# Minibinder design against an Enterobacterales DUF4440 domain-containing protein

Target sequence: MNDDIAALLALEQRRQQALIRADVPALRALLAEDLTHIHSTGLVHTKAQFIQHIQTMGGFADISRAEPEVQVYGDIALLTGPTRNTVRLLDSGQEAVREGFSTLIARRTATGWEILLSQLTPFKQRRKA

Starting binder (84 residues): GLDELAERVYRVVHEGSAAEKRELLREVRRRVAAGELSLRDLAYLFLYSETGSPAEARAIVERADEVDLNEYAHFPIFELAAPQ

Folding the sequences together gives this model.
Amino acid sequence: MNDDIAALLALEQRRQQALIRADVPALRALLAEDLTHIHSTGLVHTKAQFIQHIQTMGGFADISRAEPEVQVYGDIALLTGPTRNTVRLLDSGQEAVREGFSTLIARRTATGWEILLSQLTPFKQRRKA
Amino acid sequence: GLDELAERVYRVVHEGSAAEKRELLREVRRRVAAGELSLRDLAYLFLYSETGSPAEARAIVERADEVDLNEYAHFPIFELAAPQ
């Protein structure tokens, strides 16, 4: 139990660093071959597409979040909670923030855990007017 | 103008060779660096091909916030940068 939770929290830390650094070898190691990544716009990527997307954008400027809630169900785990992701705008280089609720599904492997599904549900914009 | 570029991006992404993709990507990146293509323009390039409708693509661009526009804007670059 606590070994699984510790491993899953470590996986999340590695995921955040890999996304910030656009660290392709690290992403290949922590993402399942059958990954489903769901962007905040609803567009869906496979593992290869998602890794290429991160390479192209150059990674996140920052990812800031409290420790996620971890729920383990045998060989499947959920990591859930808010996140504040900062991106660099492609045209200006200015930073913009996306806040939302992150849902990750991890699957147990022979050596640990890997991310099988990742999704960000954006919080509603407070400036909608 | 922008519709002509959008049609070219659509054609090259779906039917272009690796060389054609690299050439167009280089041109798009140059125009972005020069301030000739905005975030909204890049988002439109993607949405043009995604919707098949200039009117629908423009409507989505008008409603989107800057983070969504940025995500849309990266897709044409991703698609042109992708091998085959």

All structures and binding outcomes here are computational predictions, and none has been checked by experiment.

## Val32→Leu + Leu42→Val + Glu50→Arg + Phe78→Tyr

Predicted binding was essentially unchanged, so the starting design remained the current lead. Binder Leu32 gained packing against target Leu90 and Asp91, while the shorter Val42 lost hold of Leu90. Tyr78 only grazed target Gln52, where phenylalanine had rested on Gln49 and Gln52. Gains and losses may have cancelled.

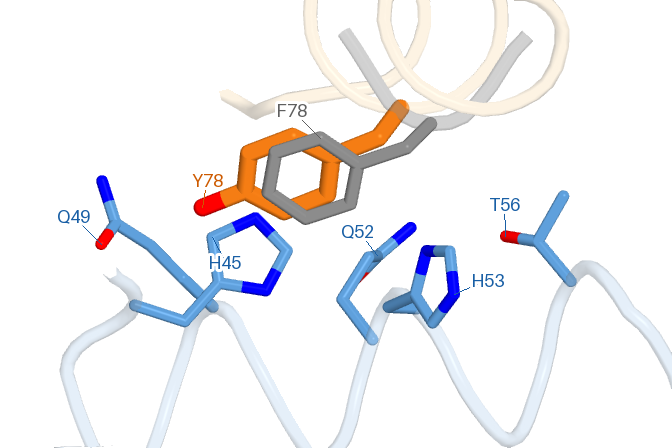
Phe78→Tyr near target Gln49 and Gln52, with the old side chain gray, the new one orange and target residues blue. The close-ups each come from a single predicted structure, whose polar contacts are dashed; the description keeps to bonds found in a majority of the models.

## Glu71→Asp + His74→Tyr + Phe78→Asp

This variant scored above the start and became the current lead. Binder Tyr74 kept histidine's packing on target His53, Met57 and Leu90, and its larger ring also reached Thr56. Asp78 traded packing on the glutamines for hydrogen bonds to target His53 and Thr56. These gains plausibly outweighed the shorter Asp71 giving up hydrogen bonds to target His39, Ser40 and Thr41.

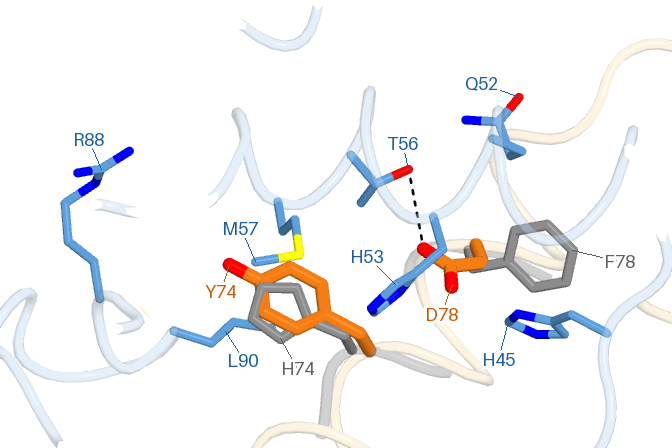
His74→Tyr and Phe78→Asp beside target His53, Thr56, Met57 and Leu90.

## Asp68→Met + Tyr72→Arg + Tyr74→Leu

Predicted affinity was far lower, and no reliable complex emerged. In the lead, binder Asp68 had paired with target Arg98 and hydrogen-bonded to Ser40, which methionine cannot mimic. The rings covering target Thr41 and Leu43 (Tyr72) and the His53 patch (Tyr74) were also removed. Any of these losses could have mattered.

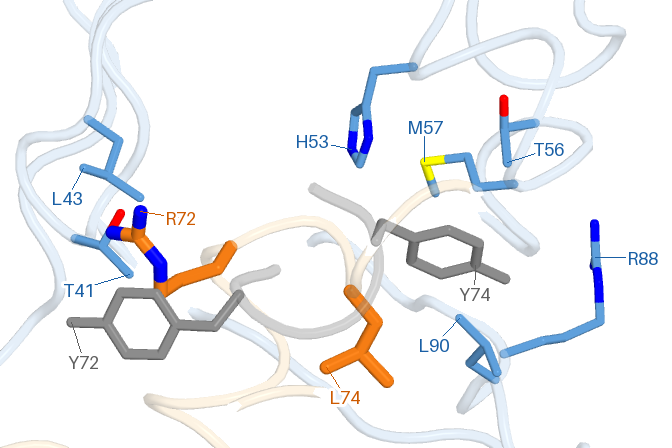
Tyr74→Leu and Tyr72→Arg overlaid on the lead's pose, near target Thr41, Leu43, His53 and Met57.

## Asp78→Val + Ala81→Leu + Ala82→Met

The modelled interaction got much weaker. None of the new side chains held a lasting contact, and binder Val32 and Leu42 came away from target Leu90. Valine cannot make Asp78's hydrogen bonds to target His53 and Thr56, which may explain part of the drop.

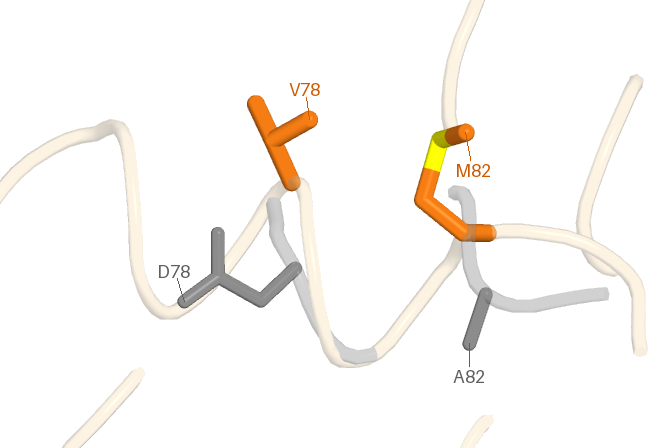
Asp78→Val and Ala82→Met with the lead overlaid on the variant's pose, and no target residue close enough to draw.

## Leu42→Phe + Phe46→Arg + Phe75→Trp

These swaps were predicted to impair binding severely, leaving the binder without a trustworthy placement. Its Leu42 had rested on target Leu90, Phe46 on Leu43, and Phe75 on His39, Leu43 and His45. Larger rings may not have fitted, and arginine was probably a poor partner for a leucine.

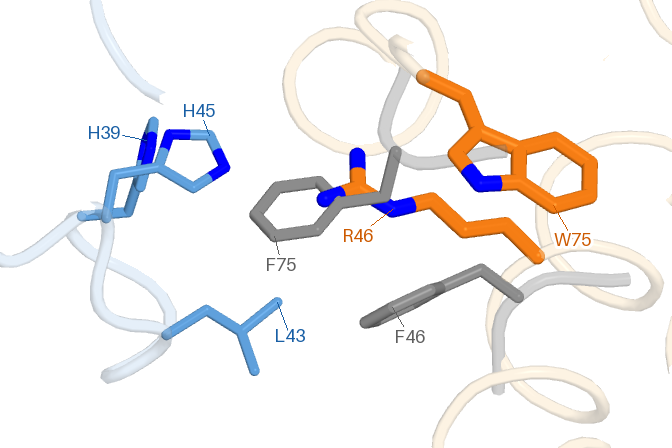
Phe75→Trp and Phe46→Arg overlaid on the lead's pose, by target His39, Leu43 and His45.

## Tyr74→Gln + Asp78→Tyr

The pair scored far below the lead, and the binder shifted. Its Gln74 hydrogen-bonded to the backbone of target Leu90 and Asp91, and Tyr78 settled on Leu90. Both positions had left target His53 and Thr56, suggesting that they had helped anchor the binder on that helix.

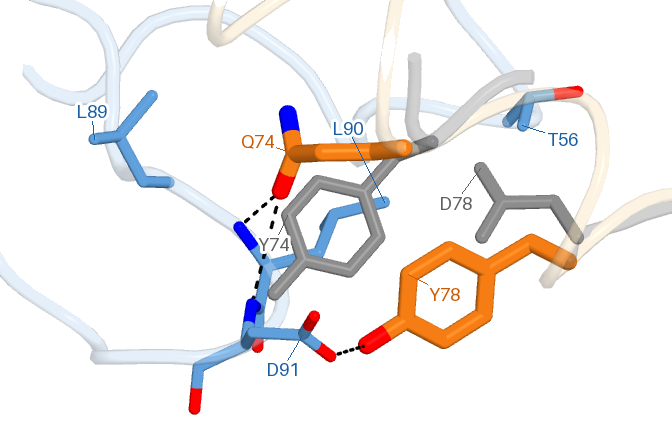
Tyr74→Gln and Asp78→Tyr near target Thr56, Leu90 and Asp91, with the lead overlaid on the variant's pose.

## Asp71→Ala + Ala82→Val

Predicted binding was greatly reduced. The binder moved, losing packing on target Leu90 and the backbone hydrogen bond from its Leu39 to target Asp91. Both original residues had touched the target only lightly, so their contacts do not explain the size of the effect.

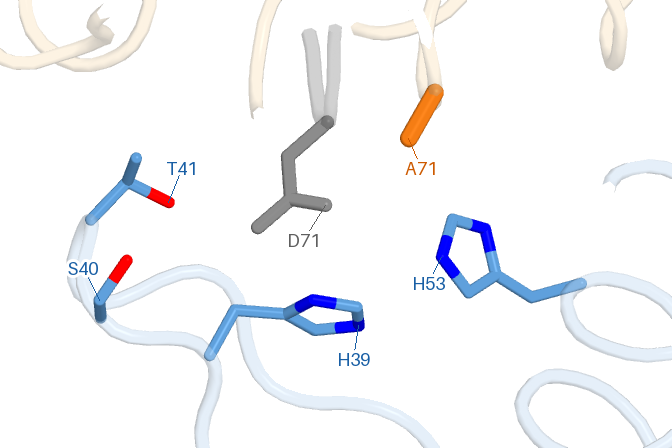
Asp71→Ala near target His39, Ser40, Thr41 and His53.

## Val67→Thr + Asp68→Asn + Ala81→Phe

Predicted affinity fell steeply in this round. Binder Thr67 and Asn68 both hydrogen-bonded to target Arg98, but the neutral amide could not keep Asp68's salt bridge, and Phe81 merely brushed target Gln52. The added hydrogen bonds may have been a poor substitute for charge pairing.

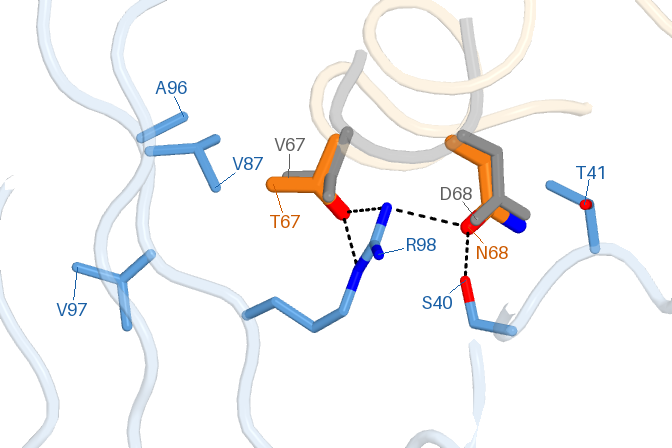
Val67→Thr and Asp68→Asn beside target Ser40, Thr41, Ala96 and Arg98.

## Asp3→Glu + Val67→Ala + Ile77→Leu + Ala81→Arg

The variant scored well below the lead. Binder Ala67 no longer reached target Ala96, and Leu77 kept Thr56 but lost Leu90. Position 3 stayed off the interface. The lost hydrophobic packing may have cost more than was gained from Arg81 hydrogen-bonding to target Thr56 and Asp71 pairing with target Arg98.

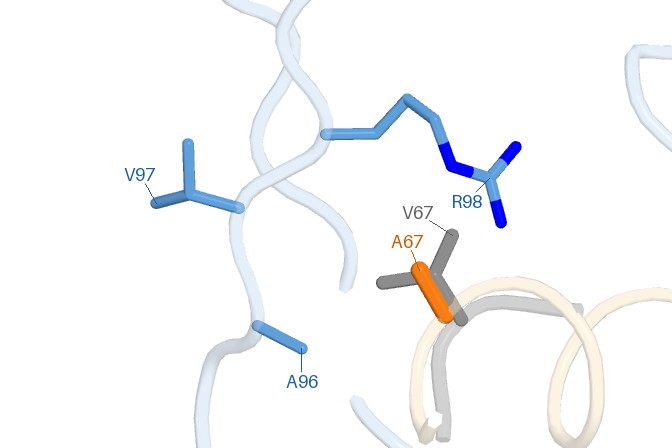
Val67→Ala against target Ala96, Val97 and Arg98.

## Leu42→Val + Asn70→Tyr + Ala81→Gln

The modelled interaction weakened sharply and the binder changed position. Its Tyr70 lay on target Val87, Leu89 and Ala96 but lacked asparagine's hydrogen bond to the Leu90 backbone. Val42 again lost target Leu90, and Gln81 found no partner. Since Val42 had been tolerated in the first round, albeit alongside Leu32, position 70 was a plausible contributor.

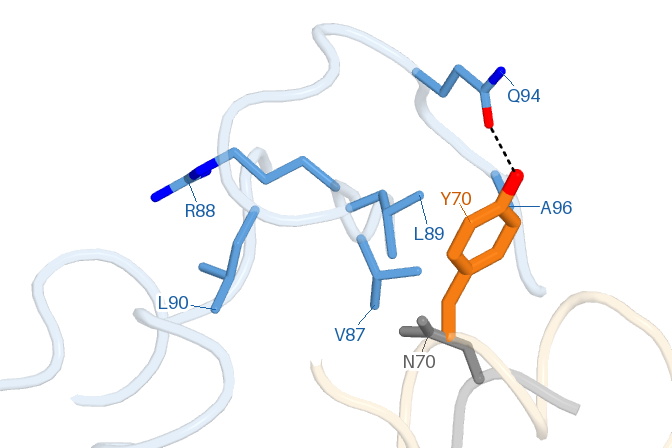
Asn70→Tyr among target Val87, Leu89, Leu90 and Ala96.

## Arg29→Ile + Ala73→His

Predicted binding was much reduced, with no dependable docking. Binder Arg29 had only skimmed target Thr56, and Ala73 target Leu90. Histidine may have been too bulky there, but such light contacts leave the cause open.

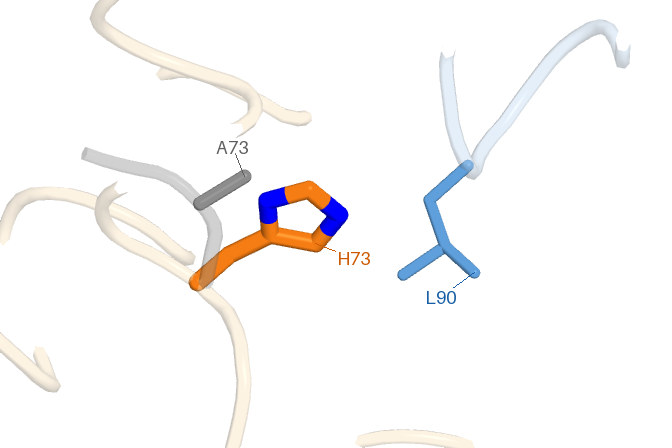
Ala73→His next to target Leu90.

## Asp65→Phe + Ala81→Val

This pair was predicted to impair binding heavily, and the complex could not be modelled with confidence. Phenylalanine removed a salt bridge from binder Asp65 to target Arg98 and put a bulky ring in a loop, while Ala81 had been marginal to the interface. Lost charge and added bulk could not be told apart.

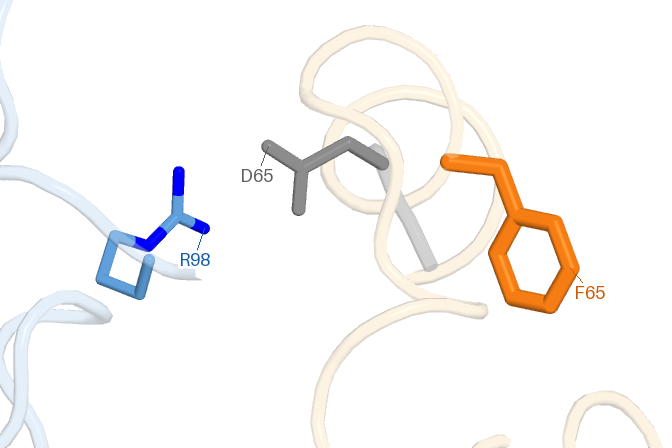
Asp65→Phe overlaid on the lead's pose, near target Arg98.

## Arg29→Leu + Leu39→Asn + Tyr72→Glu

Predicted affinity was much lower, again without a credible complex. Binder Leu39 had sat against target Asp91, and Tyr72 had covered target Thr41 and Leu43. Smaller polar side chains probably served these packing roles poorly, though the loss of Arg29 could also have contributed.

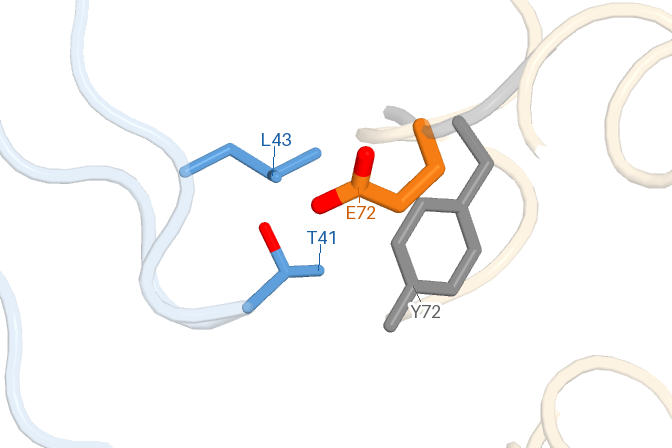
Tyr72→Glu overlaid on the lead's pose, by target Thr41 and Leu43.

## Asp71→Glu + Pro83→Arg

The variant scored far below the lead. The restored binder Glu71 did not recover its original hydrogen bonds to target His39, Ser40 and Thr41, and Arg83 made no stable contact. Binder Leu39 also lost its bond to target Asp91. The longer acid may no longer have suited the lead's geometry.

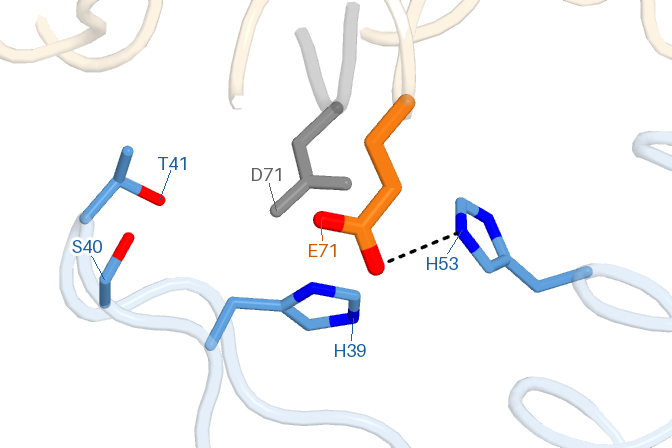
Asp71→Glu near target His39, Ser40, Thr41 and His53.

## Asp65→Ala + Ala82→Leu

Predicted binding improved, making this the current lead. Binder Leu82 packed against target Gln49 and Gln52, extending the interface where alanine had hardly reached. Ala65 gave up the salt bridge to target Arg98, but binder Asp71 formed one instead, and Val67 added a backbone hydrogen bond to the same arginine. The charge at position 65 was evidently dispensable here.

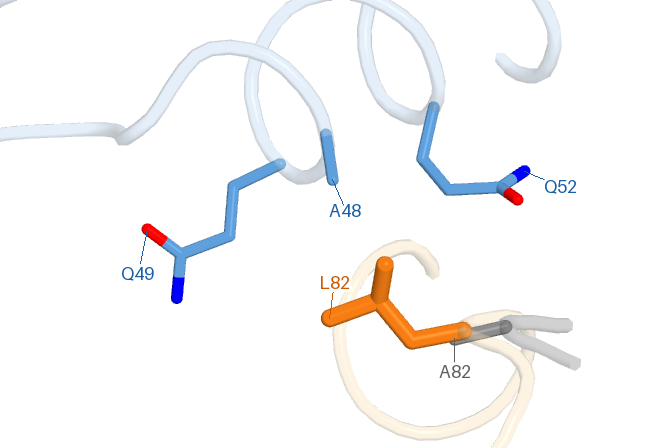
Ala82→Leu against target Ala48, Gln49 and Gln52.

## Ala34→Ser + Glu66→Met + Asp78→Thr + Pro83→Ala

The modelled interaction got stronger, and the variant took over as the current lead. Binder Thr78 kept a hydrogen bond to target His53, dropped the one to Thr56 and added packing on Gln52. Threonine resembles the earlier valine in shape, but carries a hydroxyl. Binder Phe75 also gained packing on target His53. Ser34, Met66 and Ala83 made little or no contact, so Thr78 was the likeliest contributor, though it was not tested alone.

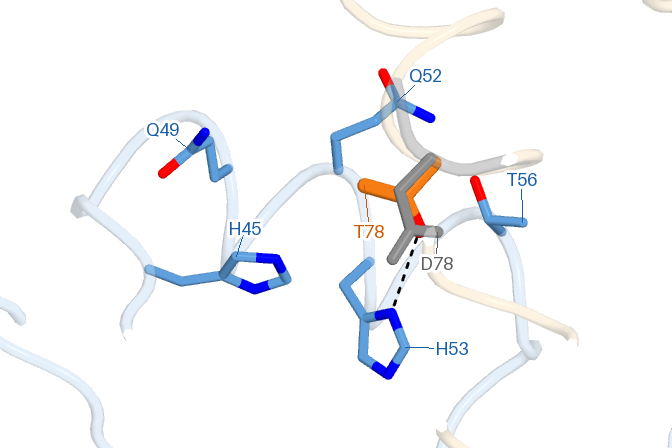
Asp78→Thr beside target Gln52, His53 and Thr56.

## Arg63→Lys + Leu69→Thr + Glu79→Leu + Ala81→Leu

Predicted affinity dropped far below the lead's, and no convincing binding mode was found. Leucine could not replace binder Glu79's hydrogen bond to target Gln49, and Leu81 may have crowded target Gln52, where alanine had fitted. Positions 63 and 69 had no persistent target contacts, so any effect from them was probably indirect.

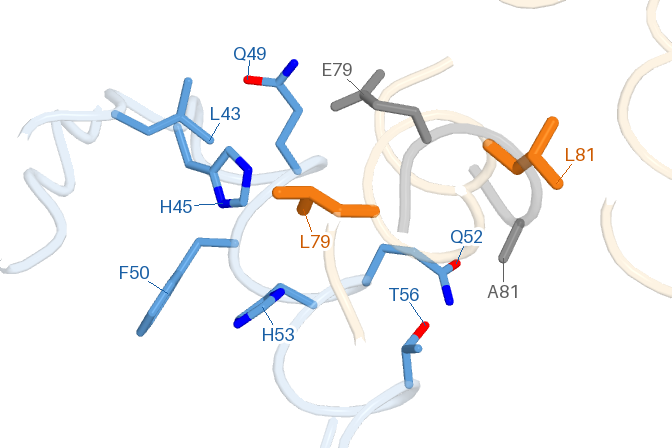
Glu79→Leu and Ala81→Leu overlaid on the lead's pose, near target Gln49, Gln52 and His53.

## Best design

The best design came from round 16 and scored far above the start, with a confidently predicted interface. It carried Ala34→Ser + Asp65→Ala + Glu66→Met + Glu71→Asp + His74→Tyr + Asp78→Thr + Ala82→Leu + Pro83→Ala.

Final sequence: GLDELAERVYRVVHEGSAAEKRELLREVRRRVASGELSLRDLAYLFLYSETGSPAEARAIVERAAMVDLNDYAYFPITELALAQ

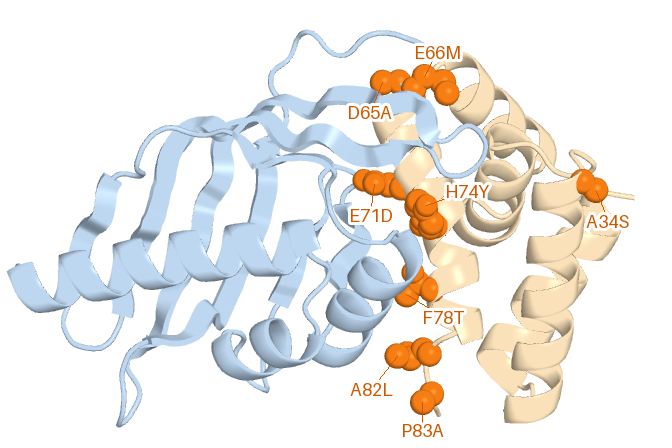
The whole final complex, with the target pale blue, the binder pale orange and side chains that differ from the start as orange spheres.

## What the predictions favor

Every round combined swaps, so these preferences are inferences. The binder's fifth helix carried most of the interface. Against the target's helix, the predictions favored Tyr74 over His53 and Met57, a small hydrogen-bonding residue at 78 (threonine or aspartate), Glu79 facing Gln49, and Leu82 on Ala48, Gln49 and Gln52.

Target Arg98 was best served by binder aspartates at 68 and 71, with Val67 packed alongside. Binder Phe46, Tyr72 and Phe75 supplied aromatic cover around target Thr41 and Leu43. The target's Leu90–Asp91 loop was held by binder Leu39, Leu42 and the hydrogen bonds of Asn70.

The predictions argue against neutralizing binder position 68, removing the aromatic rings at 72 and 74, or adding bulk at 70, 73 and 81. Every variant that enlarged Ala81 scored far below its lead, although always alongside other swaps.